# Designing a minibinder against shikimate kinase

The target, a shikimate kinase from the Asgard group: MKNIALIGFMGTGKTVVGQALSSSINRPFVDTDLLIQKRAGKTIRQIFDSDGEQRFRDLESEVIEEVSGLDGYVISHGGGAVLRPENRWNIRKNSIVILLRASATTVFSRVSRSGERPLLTDRDRFDKICSLLRAREELYYKTMDLVIDTDSMTVLEVVEAIRRRLSL

The starting binder, 63 residues long: MSFYSQFSIEQLGAFIETLSFFLEEHRYEYGGPSATEEQRELREDMEDVLEGLKEEYERQKRQ

Predicted starting complex, target first:
């Protein structure tokens, strides 16, 4: 039985929706950030402070590979889980992958290319940030099987939409 | 007139919300003691953009 994996930016409700979905369909729930902390014996803050980002990403990849071996779980992934190609493959190989998307998170991708005027410092910074967020969105789209827009929906309404799309 | 004045108040609100969540999600890799100079610079750029967006948002609200 495939897992149900939730991906997306922070603030889209992955954990709350994941917990509610887990209860609604009677499947166990796991949050990979909590598993990372358990494996390290440290909080995520402590991992970054003492060991650095590379160590966090290595632990993240280990946990993602581990949870890919589960069956019938609801899994919440961190917002950066999709950064590494091997993580995207492991997430996809045994999960139906749901992108939770808020319309606010798409606003950066809808902005027209910055003008052709050079040397506007605010424009340059803004364009840099847009490029960063677009790149992350592209990785979510590469990884997902389906998307649920969560705008104007309660947690229960999001759960019902997921159940309908998956015939659960 | 700021660069951000080209955006509607709805767009400004969405930019602010999205960037604030992204900064919170990555608070440790850009703000921790092991952050590289490039990561600290990126955080500063994001915080500057966020400040500019908020200033313009508040300016438009007063209209």
């Amino acid at each position: 039985m495939k897992n149900i994996a939730l991906i997306g930016f922070m603030g889209t409700g992955k954990t709350v929706v994941g917990q509610a979905l887990s209860s609604s369909i009677n499947r166990p729930f796991v949050d990979t950030d909590l598993l990372i902390q358990k494996r390290a014996g440290k909080t995520i803050r402590q991992i970054f402070d003492s060991d650095g980002e590379q160590r966090f990403r290595d632990l993240e990849s280990e946990v993602i590979e581990e949870v890919s071996g589960l069956d019938g779980y609801v899994i919440s992934h961190g917002g950066g889980a999709v950064l590494r190609p091997e993580n995207r493959w492991n997430i996809r190989k045994n999960s139906i992958v749901i992108l939770l998307r808020a319309s606010a998170t798409t606003v950066f991708s809808r902005v027209s290319r910055s003008g052709e005027r050079p040397l506007l410092t605010d424009r340059d910074r803004f364009d840099k940030i847009c490029s960063l967020l677009r790149a992350r969105e592209e990785l979510y789209y590469k990884t997902m099987d389906l998307v649920i827009d969560t705008d104007s929906m309660t947690v229960l309404e999001v759960v019902e939409a997921i159940r309908r799309r998956l015939s659960l | 007139m700021s660069f951000y004045s080209q955006f509607s108040i709805e767009q400004l609100g969405a930019f602010i919300e999205t960037l604030s969540f992204f900064l919170e999600e990555h608070r440790y890799e850009y703000g921790g003691p092991s952050a590289t100079e490039e990561q600290r610079e990126l955080r500063e750029d994001m915080e500057d953009v966020l400040e500019g967006l908020k200033e313009e948002y508040e300016r438009q609200k007063r209209q």

The site combined a glycine-containing loop around target M10, a largely hydrophobic surface including F108, F126, I129 and L132, and a mixed patch running from I44 to R57. The binder's second helix stretched across the site, while its first and third helices met the region around target D122 and R125. All structures and outcomes here are computational predictions, and none was tested experimentally.

## Round 1

The binder substitutions F3N, E25D, Y28N and D45W made predicted binding much weaker. No reliable pose emerged. Originally, F3 lay against target F126, E25 hydrogen-bonded to the backbone of target M10, G79 and G80, Y28 covered target I44, R45 and F48, and D45 paired with target R125 and K128. Any of these could have suffered.

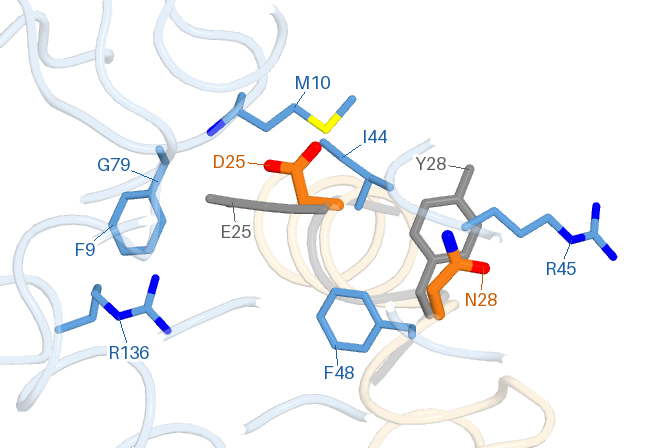
E25D and Y28N overlaid on the earlier pose near target M10, F48 and G79, with old side chains gray, new ones orange and target residues blue. Here and below, any dashes link polar atoms that lie close in one sampled model; only those that persist from model to model count as bonds in the text.

## Round 2

A14M, F21Q, E25F and Y28Q were strongly disfavored by the calculation. The binder adopted a different pose: M14 met target K128, F25 met target R113, and Q28 found no stable partner. A phenylalanine side chain cannot accept hydrogen bonds as E25 had, which may have contributed to the displacement.

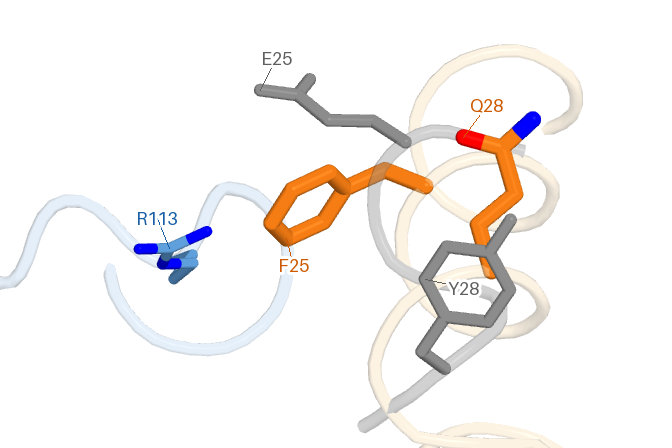
E25F and Y28Q near target R113, with the old binder overlaid on the new pose.

## Round 3

With A14V and S34N, the modelled interaction got weaker. V14 kept alanine's contacts with target A104 and V107, and N34 added a hydrogen bond to the backbone of target D49. However, binder T18 lost its bond to target T105, and F21 left target M10. The local gain apparently did not offset these losses.

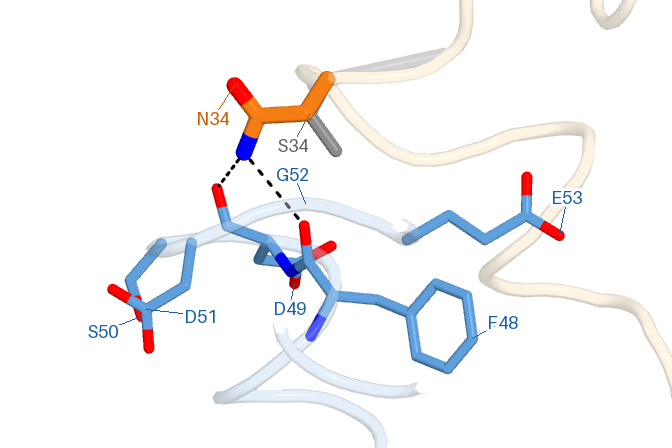
S34N beside target F48, D49 and G52.

## Round 4

F21Q, F22L, E25R and Y30F weakened predicted binding sharply. The model could not place the binder confidently. F22 had rested on target F9, L132 and L133, which a smaller leucine might cover less well. Arginine at 25 also put a positive hydrogen-bond donor where an acceptor had faced the target's backbone.

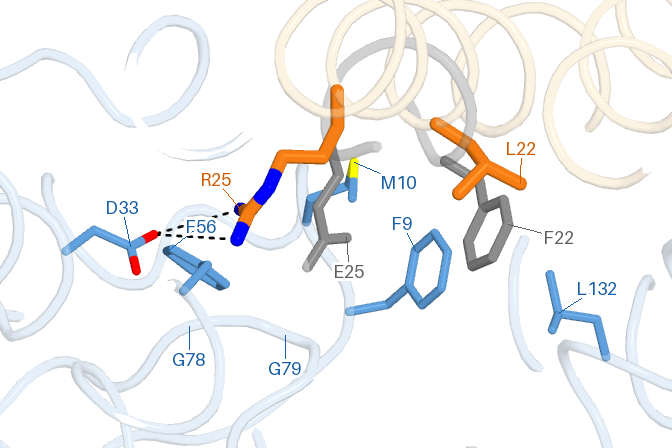
E25R and F22L among target F9, M10, G79 and L132.

## Round 5

The pair F3N and E25A produced a far weaker modelled interaction. Again the pose was uncertain. Asparagine removed the ring that had lain against target D122, R123 and F126, and alanine removed the carboxylate that had bonded to the target's loops. Either loss, or both, could be responsible.

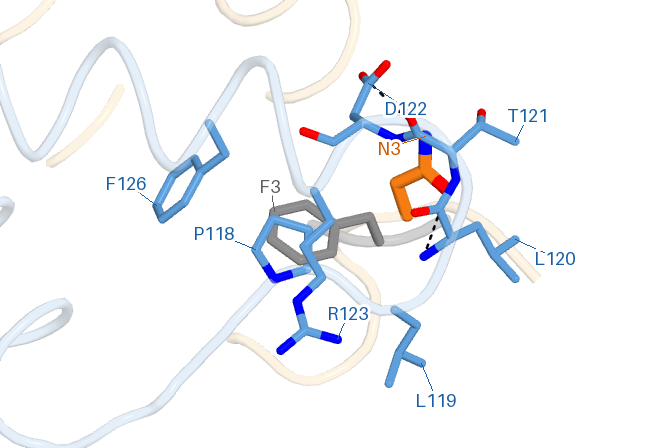
F3N near target D122, R123 and F126.

## Round 6

The calculation heavily disfavored A14S, T18A, Y28D and E29Y. With no dependable pose, only the old contacts offered clues. T18 had hydrogen-bonded to the backbone of target A104 and T105, and E29 had formed a salt bridge with target R57. Alanine lacks the necessary hydroxyl, and tyrosine the charge.

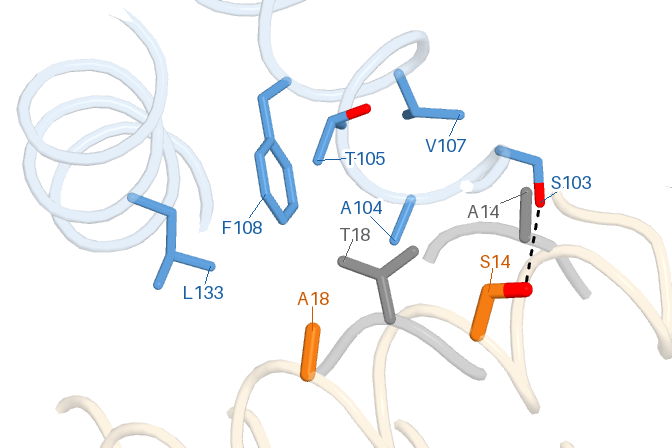
T18A and A14S near target A104, T105 and V107.

## Round 7

F7K and F21I gave weaker predicted binding. K7 still lay against target F126, though it brought a charge beside that ring. I21 kept target M10 but lost G11, and binder E25 lost its bond to target G80. A side chain that branches close to the backbone may fit this loop poorly.

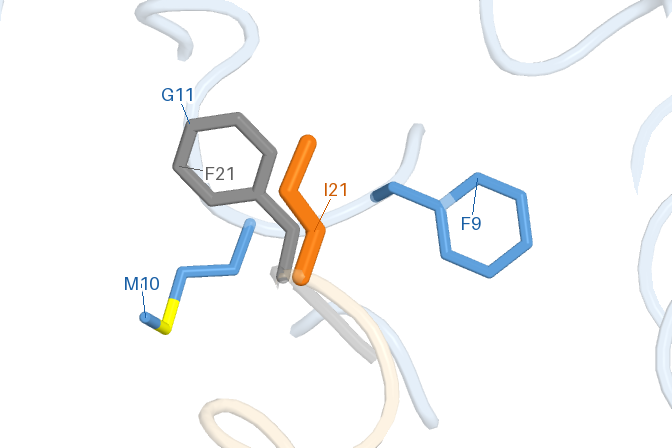
F21I beside target F9, M10 and G11.

## Round 8

Y4F and F21M made the modelled interaction stronger. F4 rested on target D122 as tyrosine had. Whereas F21 had pressed on target M10 and G11, M21 lightly brushed a wider area that also included F9, T12 and T105. Binder V49 gained contact with target I129. Flexible methionine may follow the loop's contour better than a ring, although its effect was not separated from that of Y4F. Both substitutions entered the working design.

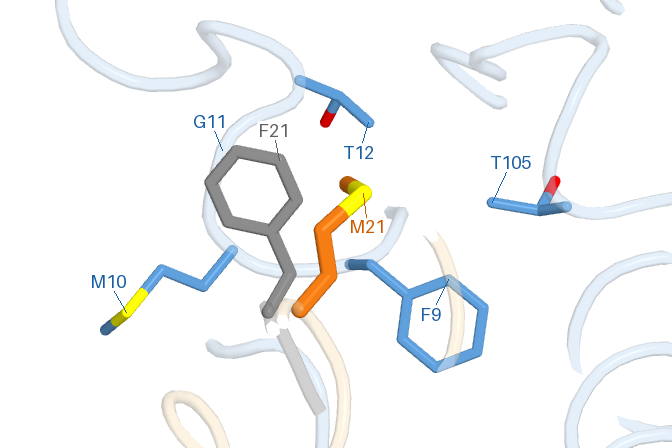
F21M among target F9, M10, G11, T12 and T105.

## Round 9

F7D, E25S, Y28D and D45F left predicted binding far weaker than in the working design. No convincing pose was found. Aspartates replaced rings that had met target F126 and F48, serine shortened the reach toward the target's loop backbone, and F45 could not form salt bridges. Each was a plausible cost.

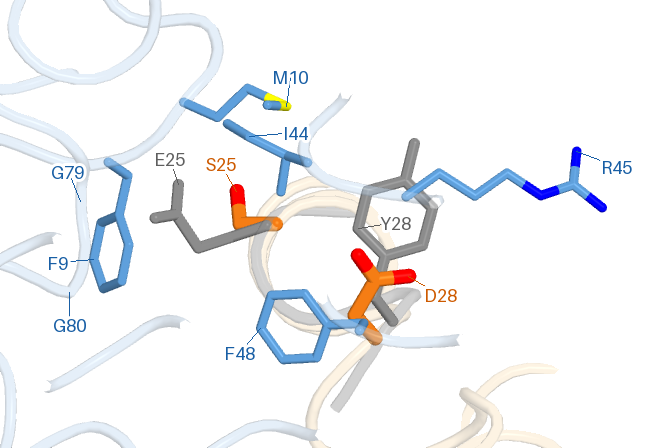
E25S and Y28D overlaid on the earlier pose near target M10, F48 and G79.

## Round 10

A14R, F15W, Y28E and Q39H were disfavored by a wide margin. The binder's placement became unreliable. A14 and F15 had both sat against target V107, where larger side chains might cause crowding. E28 also brought a charge to a position facing hydrophobic target I44 and F48.

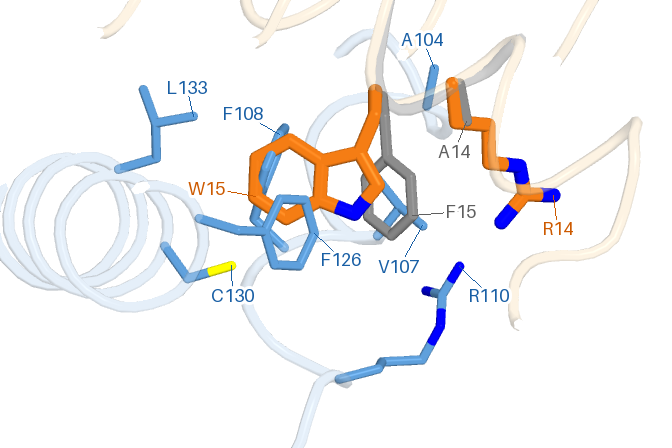
F15W and A14R overlaid on the earlier pose near target V107, F108 and F126.

## Round 11

With M21E and E29Y, predicted binding became much weaker. E21 only grazed target M10 and G11. Y29 stayed on target F48 and relieved a like-charge encounter with target E53, but gave up the salt bridge to R57. Binder E25 also lost its bonds to target G79 and G80, perhaps because another acid one helical turn away disturbed it.

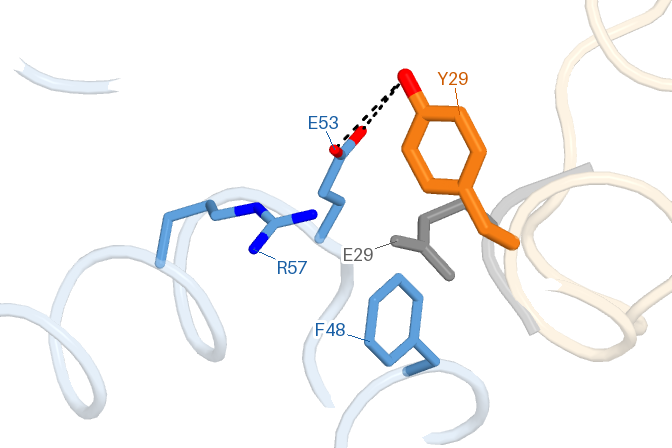
E29Y near target F48, E53 and R57.

## Round 12

A14S, E17A, D45P and D48E greatly weakened the modelled interaction. S14 kept alanine's contacts, while A17 largely withdrew from target A104. E48 gained a salt bridge with target R125, but P45 lost those to R125 and K128. Proline also lacks the backbone hydrogen needed within a helix, so it may have strained the binder's third helix.

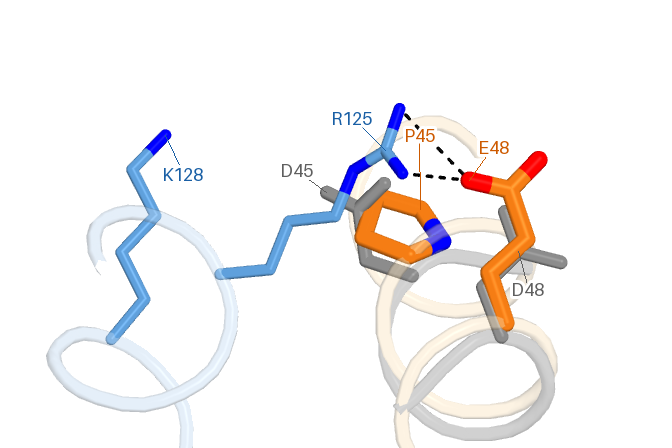
D45P and D48E beside target R125 and K128.

## Round 13

F4L, E24R, R27Y and Y28M were favored by the calculation. Position 4 moved from target D122 to F126, a natural partner for leucine, while binder M1 took up D122. R24 lay on target M10 as glutamate had. Y27 left M10, and M28 reached it while keeping I44 and giving up F48.

Both Y27 and M28 now hydrogen-bonded through their backbones to target R45, suggesting that this end of the helix had settled more snugly. No single substitution could be credited, and all four were carried into the working design.

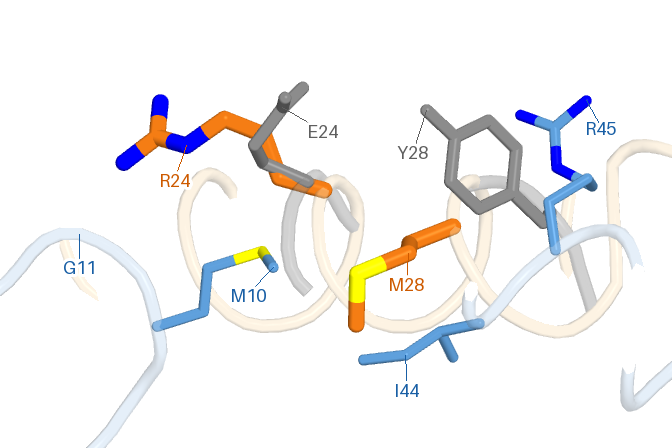
Y28M and E24R near target M10, I44 and R45, with the old binder overlaid on the new pose.

## Round 14

After F22I, Y27T, M28R and P33L, predicted binding was far weaker than in the updated working design. I22 lost target L132, and L33 made only glancing contact with target D49, where proline had rested. The backbone bonds to target R45 survived, and R28 traded target I44 for a salt bridge with target D33. The new charge pair apparently could not compensate for the lost packing.

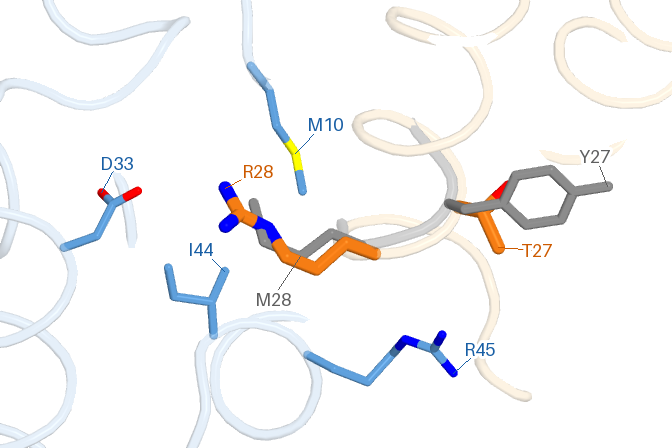
M28R and Y27T among target M10, D33, I44 and R45.

## Round 15

Y30F, G31S, D45T and L53M caused a large drop in predicted binding. The pose shifted. Binder Y30 had been lying on target F48 and hydrogen-bonding to target E53; F30, lacking the hydroxyl, lost both contacts. T45 still touched target R125 but formed no salt bridges. Positions 31 and 53 had little target contact before or after, making the lost polar interactions the likelier explanation.

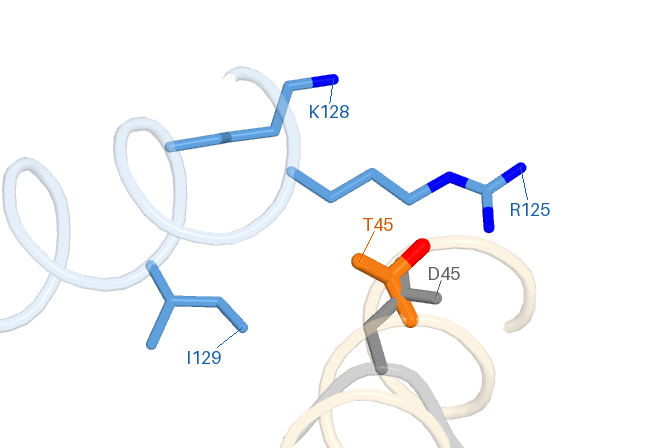
D45T near target R125, K128 and I129.

## Round 16

The modelled interaction got much weaker with F3T, M21F, E29S and S34N. T3 no longer held on to the target. M21 had by now been packing against target F9 through T12 and A102, whereas the restored phenylalanine reached only M10 and G11. S29 lost the salt bridge to target R57, and N34 bonded less extensively to target D49. The cost may have been spread across these patches.

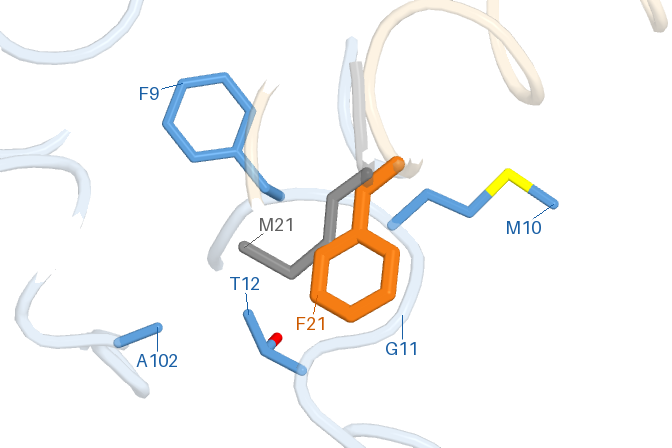
M21F among target F9, M10, G11, T12 and A102.

## Round 17

A14P, M28Q, G31A and S34R were strongly disfavored in the calculation. Q28 left target M10 and I44 for R45, F48 and D49, losing its backbone hydrogen bond. R34 gave up serine's bonds to target D49 and lay against D51 and G52 instead. A31 had no lasting contact, and P14, which moved from target T105 to A104, may have distorted the second helix.

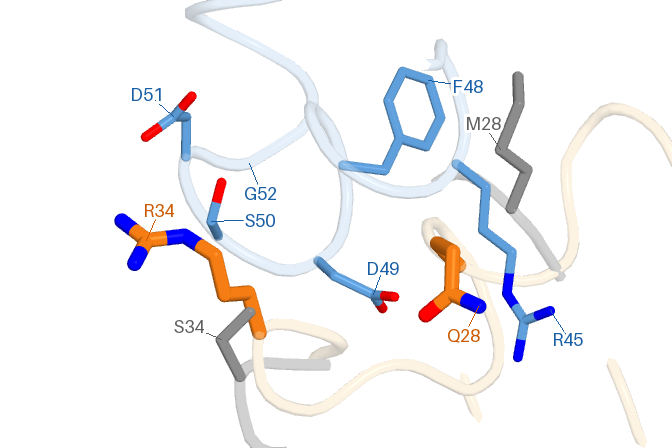
S34R and M28Q near target R45, D49 and D51, with the old binder overlaid on the new pose.

## Round 18

M1L and E29K weakened predicted binding. L1 preserved methionine's contact with target D122. K29 still rested on target F48, but placed a positive charge near R57, where glutamate had formed a salt bridge. This reversal was the more likely cause, although it was not tested alone.

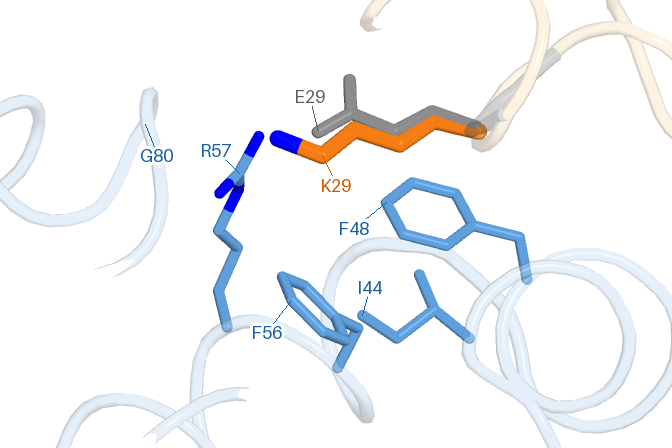
E29K near target F48 and R57.

## The final design

The best design came from round 13: MSFLSQFSIEQLGAFIETLSMFLREHYMEYGGPSATEEQRELREDMEDVLEGLKEEYERQKRQ

It differed from the start by Y4L, F21M, E24R, R27Y and Y28M. Its predicted binding was much stronger, and its interface was modelled with confidence.

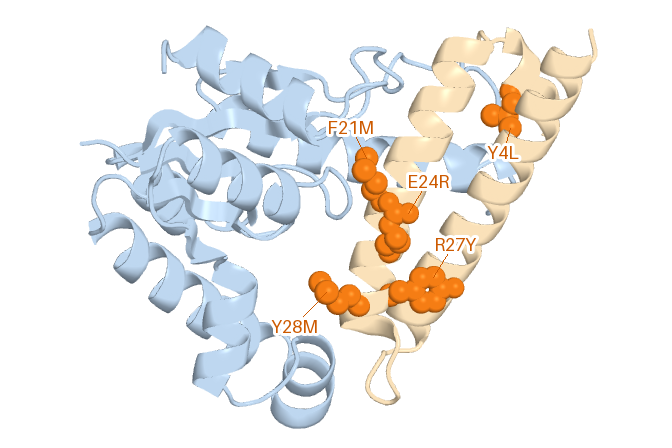
The final complex, with the target pale blue, the binder pale orange and the side chains that differ from the start as orange spheres.

## What this target wants from a binder

Because substitutions always came in groups, preferences at individual positions remain inferences. The predictions favored broad hydrophobic coverage: binder F3, L4, F7 and F15 around target F126, L19 and M46 against target I129, and F22 against target F9, L132 and L133. Around target M10 they favored flexible, nonpolar methionines at binder positions 21 and 28, with the backbone of residues 27 and 28 bonded to target R45.

They also favored well-placed acids: binder E29 opposite target R57, D45 opposite target R125 and K128, and E25, which began bonded to the target's loop backbone and ended paired with R136. Hydroxyls on binder Y30 and S34 served target E53 and D49, and every variant that replaced the small alanine at binder position 14 was disfavored.

The predictions argued against removing those acids, putting polar or charged side chains at binder positions 3, 7, 21 or 28, and introducing proline into the helices. An extra salt bridge or hydrogen bond did not rescue designs that gave up established contacts elsewhere.